# Editing a minibinder against a Pseudomonas DUF4304 protein

An isoleucine in a loop near the C terminus offers a hydrophobic foothold amid the polar and charged residues of this site. It belongs to the target, a DUF4304 domain-containing protein from Pseudomonas. All structures here are computed, and each effect reflects a model's assessment of the interface rather than a measurement.

Target sequence: MNKESPKKIFQRTATNLGFIGRDTTFFMKCGDNYLICNLQKASGSRSFYINGGISYIGLLSHEDLEQSPVSAYGNQTTRFPIHVDFRAENIPNTPINQAKIDEATSNQDTSAIEKIISIALESMINFTCNHGSREEIRRLKQAKIFPAIINRQV

Starting binder, 65 residues: SRAERRERIVAFVRAILGDEYEVDDERVSEAALVSFAARLFPGLPWPGDVSVLGPEVLDPFDDDR

Predicted starting complex, target first:
Amino acid sequence: MNKESPKKIFQRTATNLGFIGRDTTFFMKCGDNYLICNLQKASGSRSFYINGGISYIGLLSHEDLEQSPVSAYGNQTTRFPIHVDFRAENIPNTPINQAKIDEATSNQDTSAIEKIISIALESMINFTCNHGSREEIRRLKQAKIFPAIINRQV
Amino acid sequence: SRAERRERIVAFVRAILGDEYEVDDERVSEAALVSFAARLFPGLPWPGDVSVLGPEVLDPFDDDR
């Protein structure tokens, strides 16, 4: 029995939630900022990582804005900047973690994979749209409750 | 040793990213830092075999090809 791949589940779920994109990188706007989500396959395994990116329009140059946000996780010299990079499991109070992802993929549990991806993307939307401002991100960083890679301009 | 190679790779990544990004949060996994650097700077001259960090780092663009 062929099971839907995590990539196809991710693409379908992102599209259903209103993201725009292709392949494994999708985006939407939260106010004046971009939320970028990315499915990263773990090489040599069936597991994956769910990456989130926040890009602040106020920190983007004219040249940056000429690039599509889908290029943010691409393999090219010129791409859309990411100002905050994080794993979905690191969103404060999120019910997902890498151990749950690894278990679901090891068991080829398509239903569990779909639930995890849905929760992750919904959590990213809620977090970014409600707590993704530069000011709030700095506060969360200082409070040590949001592990992320944060551009110094934030 | 494997641990020494891992430390060397992580130190390289923190140096590469550190001018632009805050990279001192110990709660961010070393593999996540290396993956971000690999995506941000394609063609990095890695100081060793990155396979010691595991599959997360080996091919961050695997599913984009």

Each variant is made from the template, meaning the best binder so far.

## Leucine 33 to aspartate

Changing leucine 33 to aspartate is expected to reduce affinity greatly. Leu33, in the binder's second helix, rests against target Ile149, and the variant has no reliably modelled pose. A charge is probably costly beside this hydrophobic side chain.

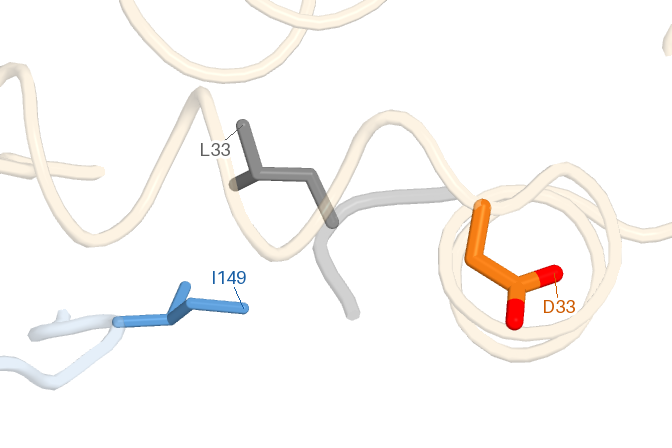
Leucine 33 (gray) to aspartate (orange), overlaid on the template's pose, with target Ile149 (blue). Each close-up shows one of several predicted models, with close polar atoms joined by dashes; the text follows the consensus of the predictions, so the two can differ.

## Tyrosine 21 to serine

With tyrosine 21 changed to serine, predicted affinity falls steeply. This loop tyrosine lies against target Ile149, Ile150 and Asn151 and hydrogen bonds to the target's Ile82 backbone. The variant cannot be placed confidently, likely because serine supplies neither the ring's surface nor its reach.

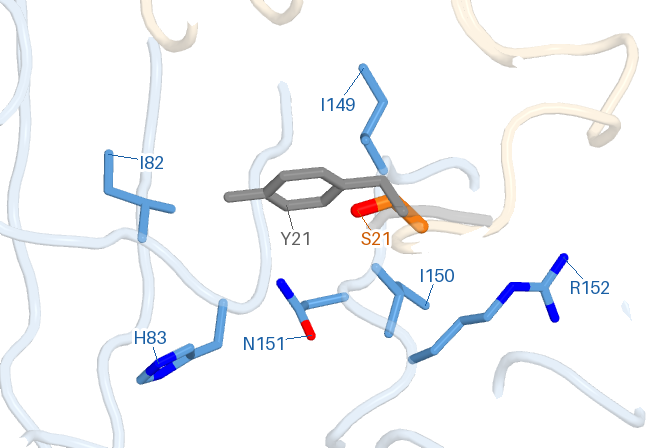
Tyrosine 21 to serine, with target Ile82, Ile149, Ile150 and Asn151.

## Aspartate 63 to serine

Editing aspartate 63 to serine leaves predicted affinity about level. Asp63, in the binder's tail, only grazes target Lys7, and serine finds no lasting partner, so little seems to be at stake. The template stays.

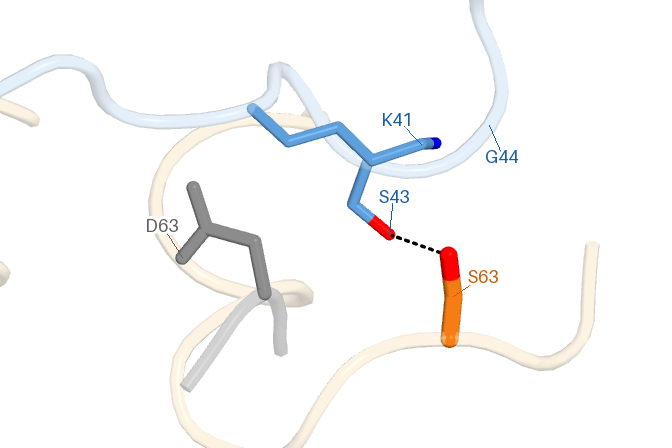
Aspartate 63 to serine, overlaid on the variant's pose, with target Lys41, Ser43 and Gly44.

## Glutamate 20 to proline and phenylalanine 61 to tyrosine

Together, glutamate 20 to proline and phenylalanine 61 to tyrosine make little difference to predicted binding. In the first helix, Pro20 keeps the backbone hydrogen bond with target Arg152 but loses the bond to target Asn151. Tyr61 gives the tail new contacts with target Lys7, Leu39 and Lys41. Gains and losses may cancel, and neither edit is kept.

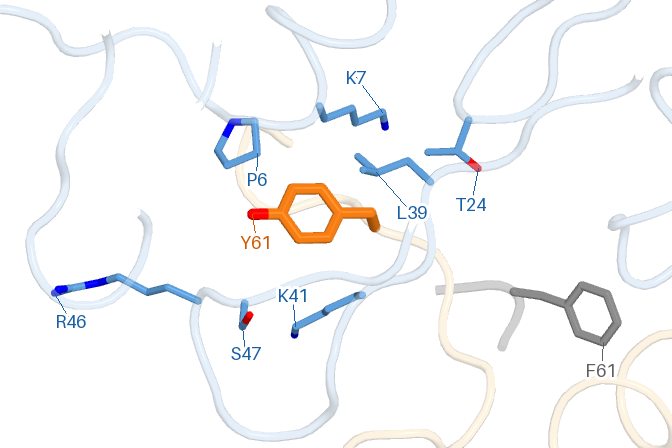
Phenylalanine 61 to tyrosine, overlaid on the variant's pose, with target Lys7, Leu39 and Lys41.

## Phenylalanine 36 to tyrosine

Changing phenylalanine 36 to tyrosine is predicted to impair binding severely. Phe36 extends from the second helix onto target Asp85 and Ile149, whereas the variant's pose is uncertain. Only a hydroxyl is added, which suggests a snug site with little tolerance for extra bulk or polarity.

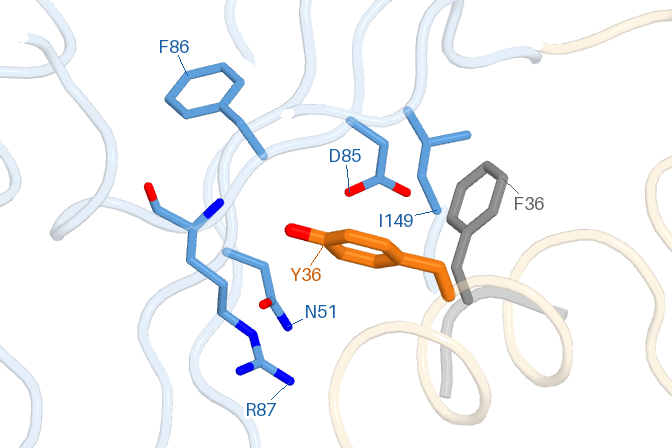
Phenylalanine 36 to tyrosine, with target Asn51, Asp85, Arg87 and Ile149.

## Aspartate 63 to glutamate

Predicted affinity holds steady on changing aspartate 63 to glutamate. The faint contact with target Lys7 disappears, and the longer acid makes no stable replacement. As with serine, the position seems peripheral, and the edit is dropped.

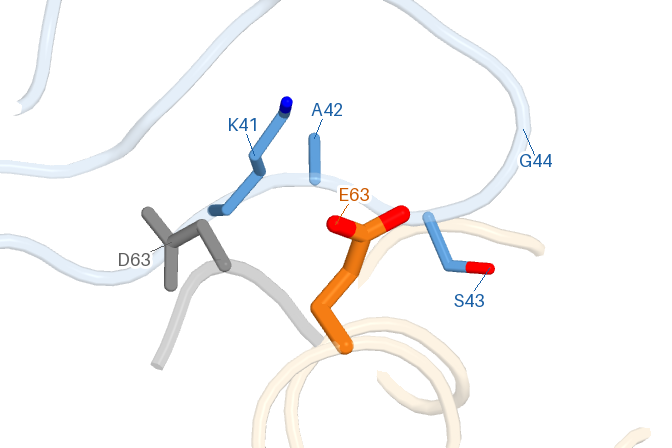
Aspartate 63 to glutamate, overlaid on the variant's pose, with target Lys41 through Gly44.

## Arginine 27 to proline

Editing arginine 27 to proline has little expected effect on affinity. Proline preserves this loop's contact with target Pro147 but gives up the packing and hydrogen bond with target Lys144. A new salt bridge from binder Arg39 to target Asp85 may compensate. The template is unchanged.

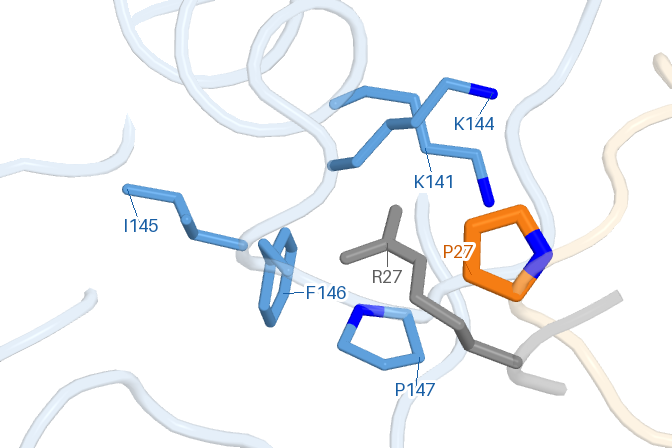
Arginine 27 to proline, with target Lys141, Lys144 and Pro147.

## Phenylalanine 36 to asparagine

Predicted affinity decreases sharply on changing phenylalanine 36 to asparagine. Without the ring against target Asp85 and Ile149, no dependable pose emerges. A small polar amide is presumably a poor cover for the isoleucine.

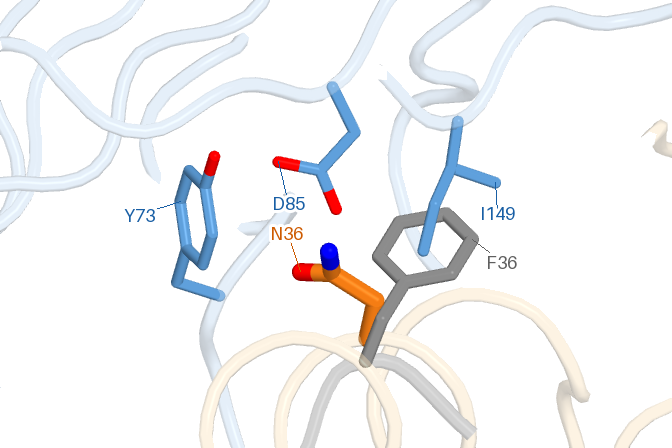
Phenylalanine 36 to asparagine, with target Tyr73, Asp85 and Ile149.

## Phenylalanine 36 to leucine

Changing phenylalanine 36 to leucine is expected to reduce affinity. Leucine still meets target Ile149 but no longer reaches target Asp85. The loss is milder than with tyrosine or asparagine, suggesting that hydrophobicity does part of the job and the phenyl ring's shape does the rest.

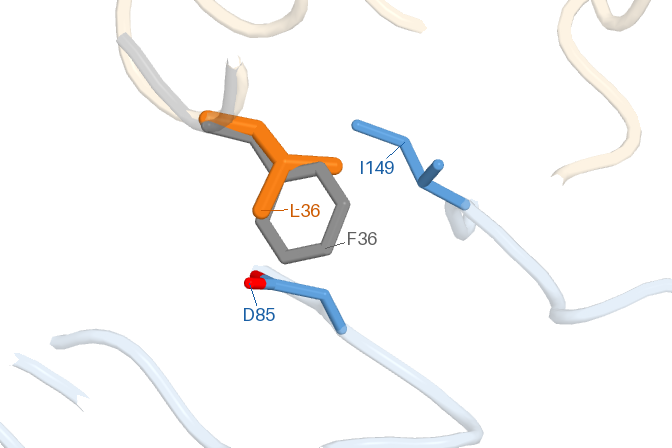
Phenylalanine 36 to leucine, with target Asp85 and Ile149.

## Arginine 27 to glutamine

With arginine 27 changed to glutamine, predicted affinity rises. Like arginine, glutamine lies against target Lys144 and Pro147 and hydrogen bonds to that lysine's backbone. Binder Arg39 also gains a salt bridge to target Asp85, though it did so in the proline variant too. Glutamine's advantage may lie in removing a positive charge near the lysine while retaining the contacts that proline loses. This variant becomes the template.

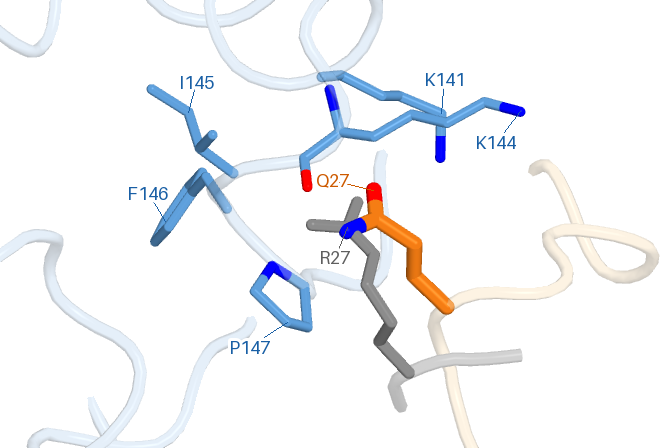
Arginine 27 to glutamine, with target Lys141, Lys144 and Pro147.

## Glutamate 20 to asparagine and valine 57 to proline

Combining glutamate 20 to asparagine with valine 57 to proline leaves predicted affinity much the same. Asn20 retains the backbone bond with target Arg152, which needs no particular side chain. Pro57 merely brushes target Ser43 from a previously unengaged loop position. Neither edit is carried forward.

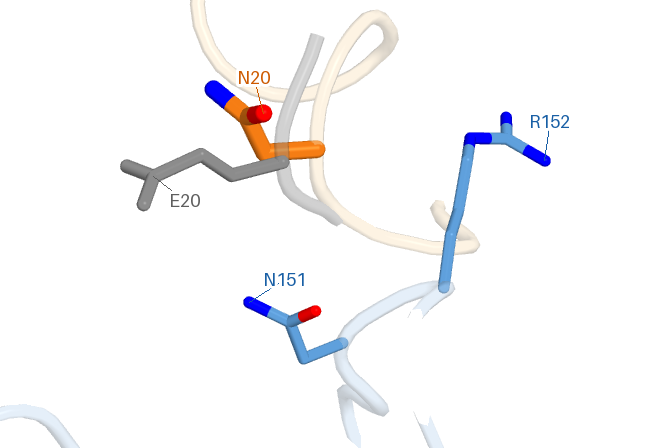
Glutamate 20 to asparagine, with target Asn151 and Arg152.

## Glutamate 22 to histidine and leucine 40 to asparagine

The pairing of glutamate 22 to histidine and leucine 40 to asparagine is predicted to improve binding. His22 keeps its loop's backbone bond with target Ile150 and adds packing against target Ile150 and Arg152. In the second helix, Leu40 touched only target Arg79. Asn40 hydrogen bonds to that arginine and to the backbones of target Ala72 and Phe80, and it rests against target Ile82.

An amide can both donate and accept hydrogen bonds, which seems to suit these target loops. Binder Glu20 and Tyr21 also engage target Arg79 now. Both edits enter the template, and neither can be credited alone.

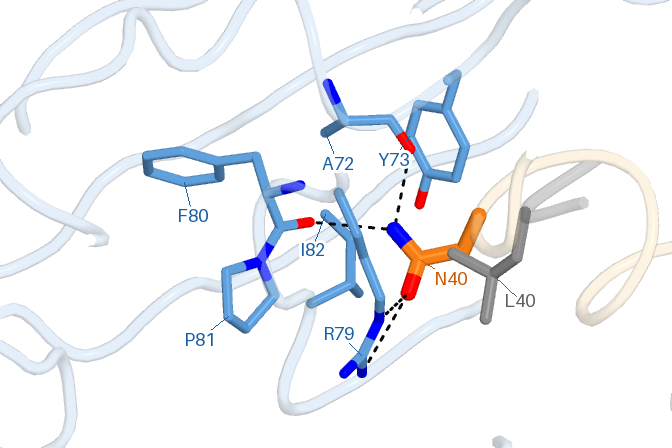
Leucine 40 to asparagine, with target Ala72, Arg79, Phe80 and Ile82.

## Phenylalanine 41 to tyrosine and glutamate 56 to leucine

Predicted affinity falls when phenylalanine 41 to tyrosine accompanies glutamate 56 to leucine. Both are loop positions. Tyr41 scarcely reaches target Arg79, on which Phe41 rested. Leu56 loses glutamate's salt bridge with target Arg87 and its contacts with target Gln40 and Tyr49, and the binder shifts. The lost charge pair is a plausible cause, though the edits are not separated.

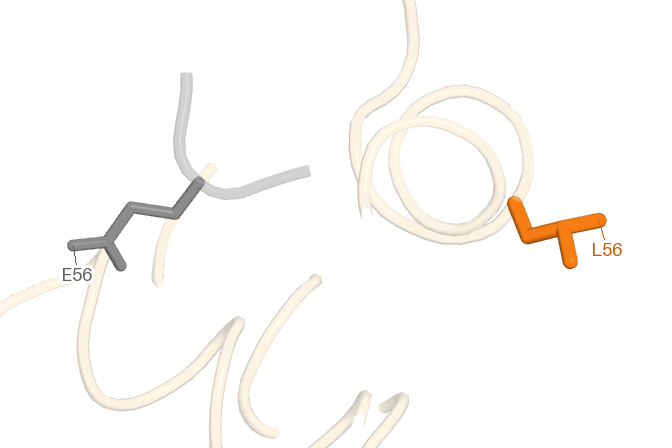
Glutamate 56 to leucine, with the template overlaid on the variant's pose.

## Glutamate 26 to aspartate

Shortening glutamate 26 to aspartate is expected to reduce affinity substantially. Neither side chain holds a steady target contact from this loop, so local contacts do not explain the result. Elsewhere, binder Glu20 and Tyr21 release target Arg79, and the tyrosine loses its bond to target Ile82, hinting at an indirect effect.

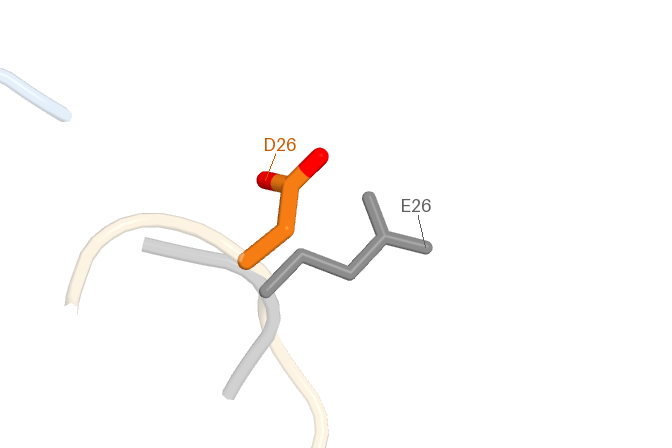
Glutamate 26 to aspartate, with no target residue near enough to show.

## Leucine 58 to proline

Changing leucine 58 to proline is expected to enhance affinity. Leucine only skims target Gln40, and proline touches target Gln40 and Ser43 just as lightly. Neighboring binder Val57 gains a backbone hydrogen bond to target Ser43, although binder Ser35 and Phe61 lose contacts. Proline restricts the backbone and may hold this loop in a favorable shape. The edit joins the template.

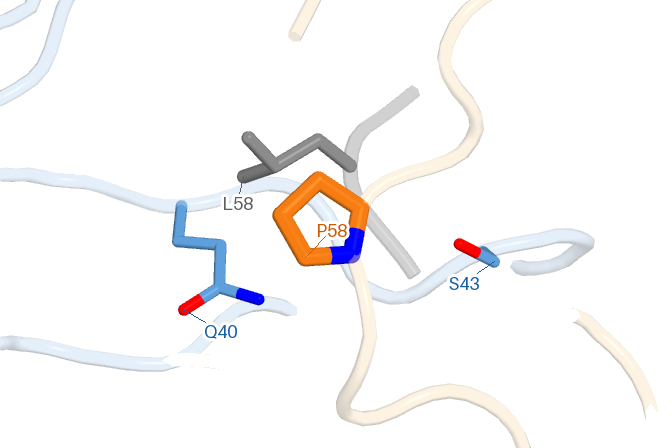
Leucine 58 to proline, with target Gln40 and Ser43.

## Glutamate 20 to leucine and histidine 22 to aspartate

With glutamate 20 changed to leucine and histidine 22 to aspartate, predicted affinity decreases. Leu20 loses the salt bridge to target Arg79 and hydrogen bonding to target Asn151. Asp22 gains a salt bridge with target Lys141 but lacks histidine's packing against that lysine and target Ile150 and Arg152. Either edit could be responsible.

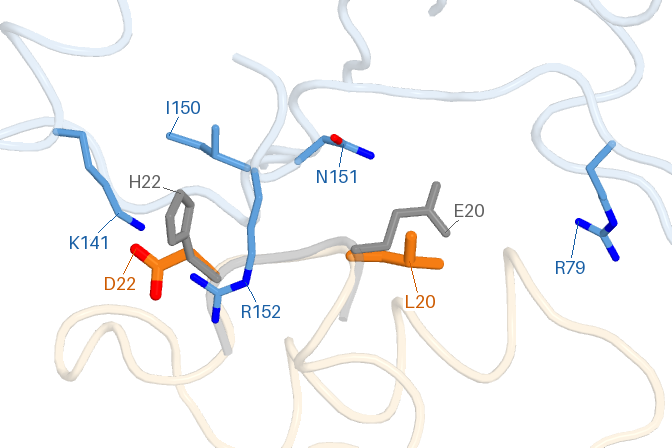
Histidine 22 to aspartate and glutamate 20 to leucine, with target Arg79, Lys141 and Ile150 through Arg152.

## Asparagine 40 to glycine

Editing asparagine 40 to glycine is predicted to impair binding. Glycine offers only a backbone bond to target Arg79, giving up target Ala72, Phe80 and Ile82. Binder Glu20, Tyr21 and Phe41 also lose that arginine, which suggests that Asn40 helps organize the surrounding network.

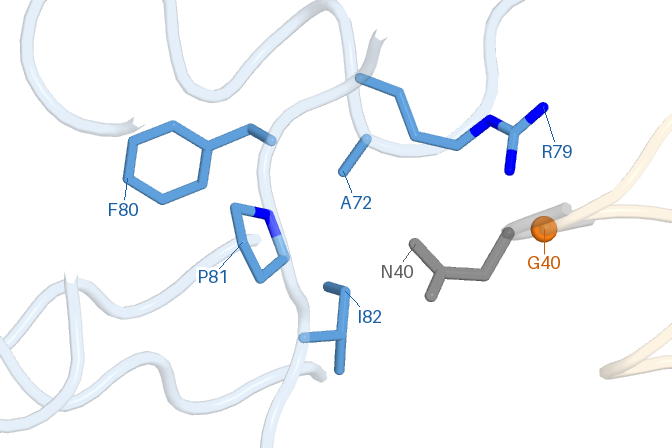
Asparagine 40 to glycine, with target Ala72, Arg79, Phe80 and Ile82.

## Glutamate 20 to leucine and arginine 39 to histidine

Glutamate 20 to leucine, combined with arginine 39 to histidine, is expected to reduce affinity. In the second helix, His39 still lies against target Gln40 and Tyr73 but lacks arginine's hydrogen bond to that glutamine and salt bridge to target Asp85. Leu20 again cannot pair with target Arg79. Lost charge pairing probably matters, but each edit's share is unknown.

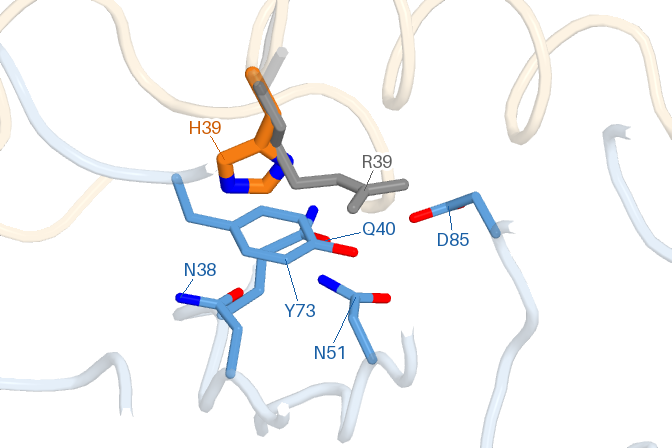
Arginine 39 to histidine, with target Gln40, Asn51, Tyr73 and Asp85.

## The final design

The best design carries glutamate 22 to histidine, arginine 27 to glutamine, leucine 40 to asparagine and leucine 58 to proline. Its predicted affinity is far above that of the starting binder, and its interface is modelled with confidence.

Final sequence: SRAERRERIVAFVRAILGDEYHVDDEQVSEAALVSFAARNFPGLPWPGDVSVLGPEVPDPFDDDR

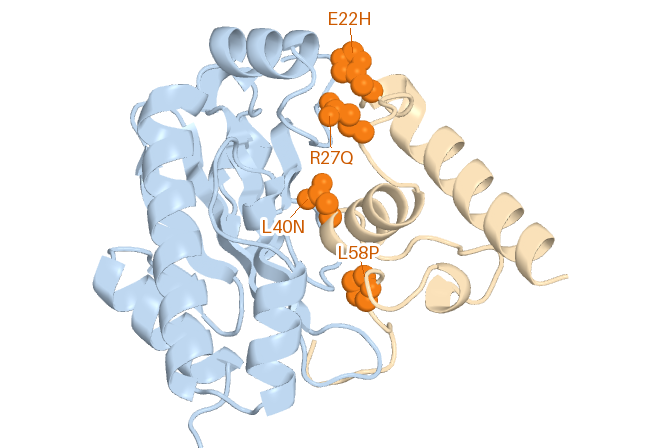
The final complex, with the target pale blue, the binder pale orange and the changed side chains as orange spheres.

## What the target wants from a binder

The predictions favor hydrophobic cover for target Ile149, supplied by binder Tyr21, Leu33 and Phe36. Around it, they favor amides: binder Asn40 to bond with target Arg79 and nearby backbone, and binder Gln27 beside target Lys144. They also favor proline at binder position 58 and, for unclear reasons, glutamate over aspartate at 26.

Less certainly, since the evidence comes from paired edits, they support binder His22 and salt bridges from binder Glu20, Arg39 and Glu56 to target Arg79, Asp85 and Arg87, respectively. Binder position 63 appears tolerant. The predictions argue against shrinking binder Tyr21, placing an acid at 33, stripping the side chain from 40, or making 36 smaller or more polar.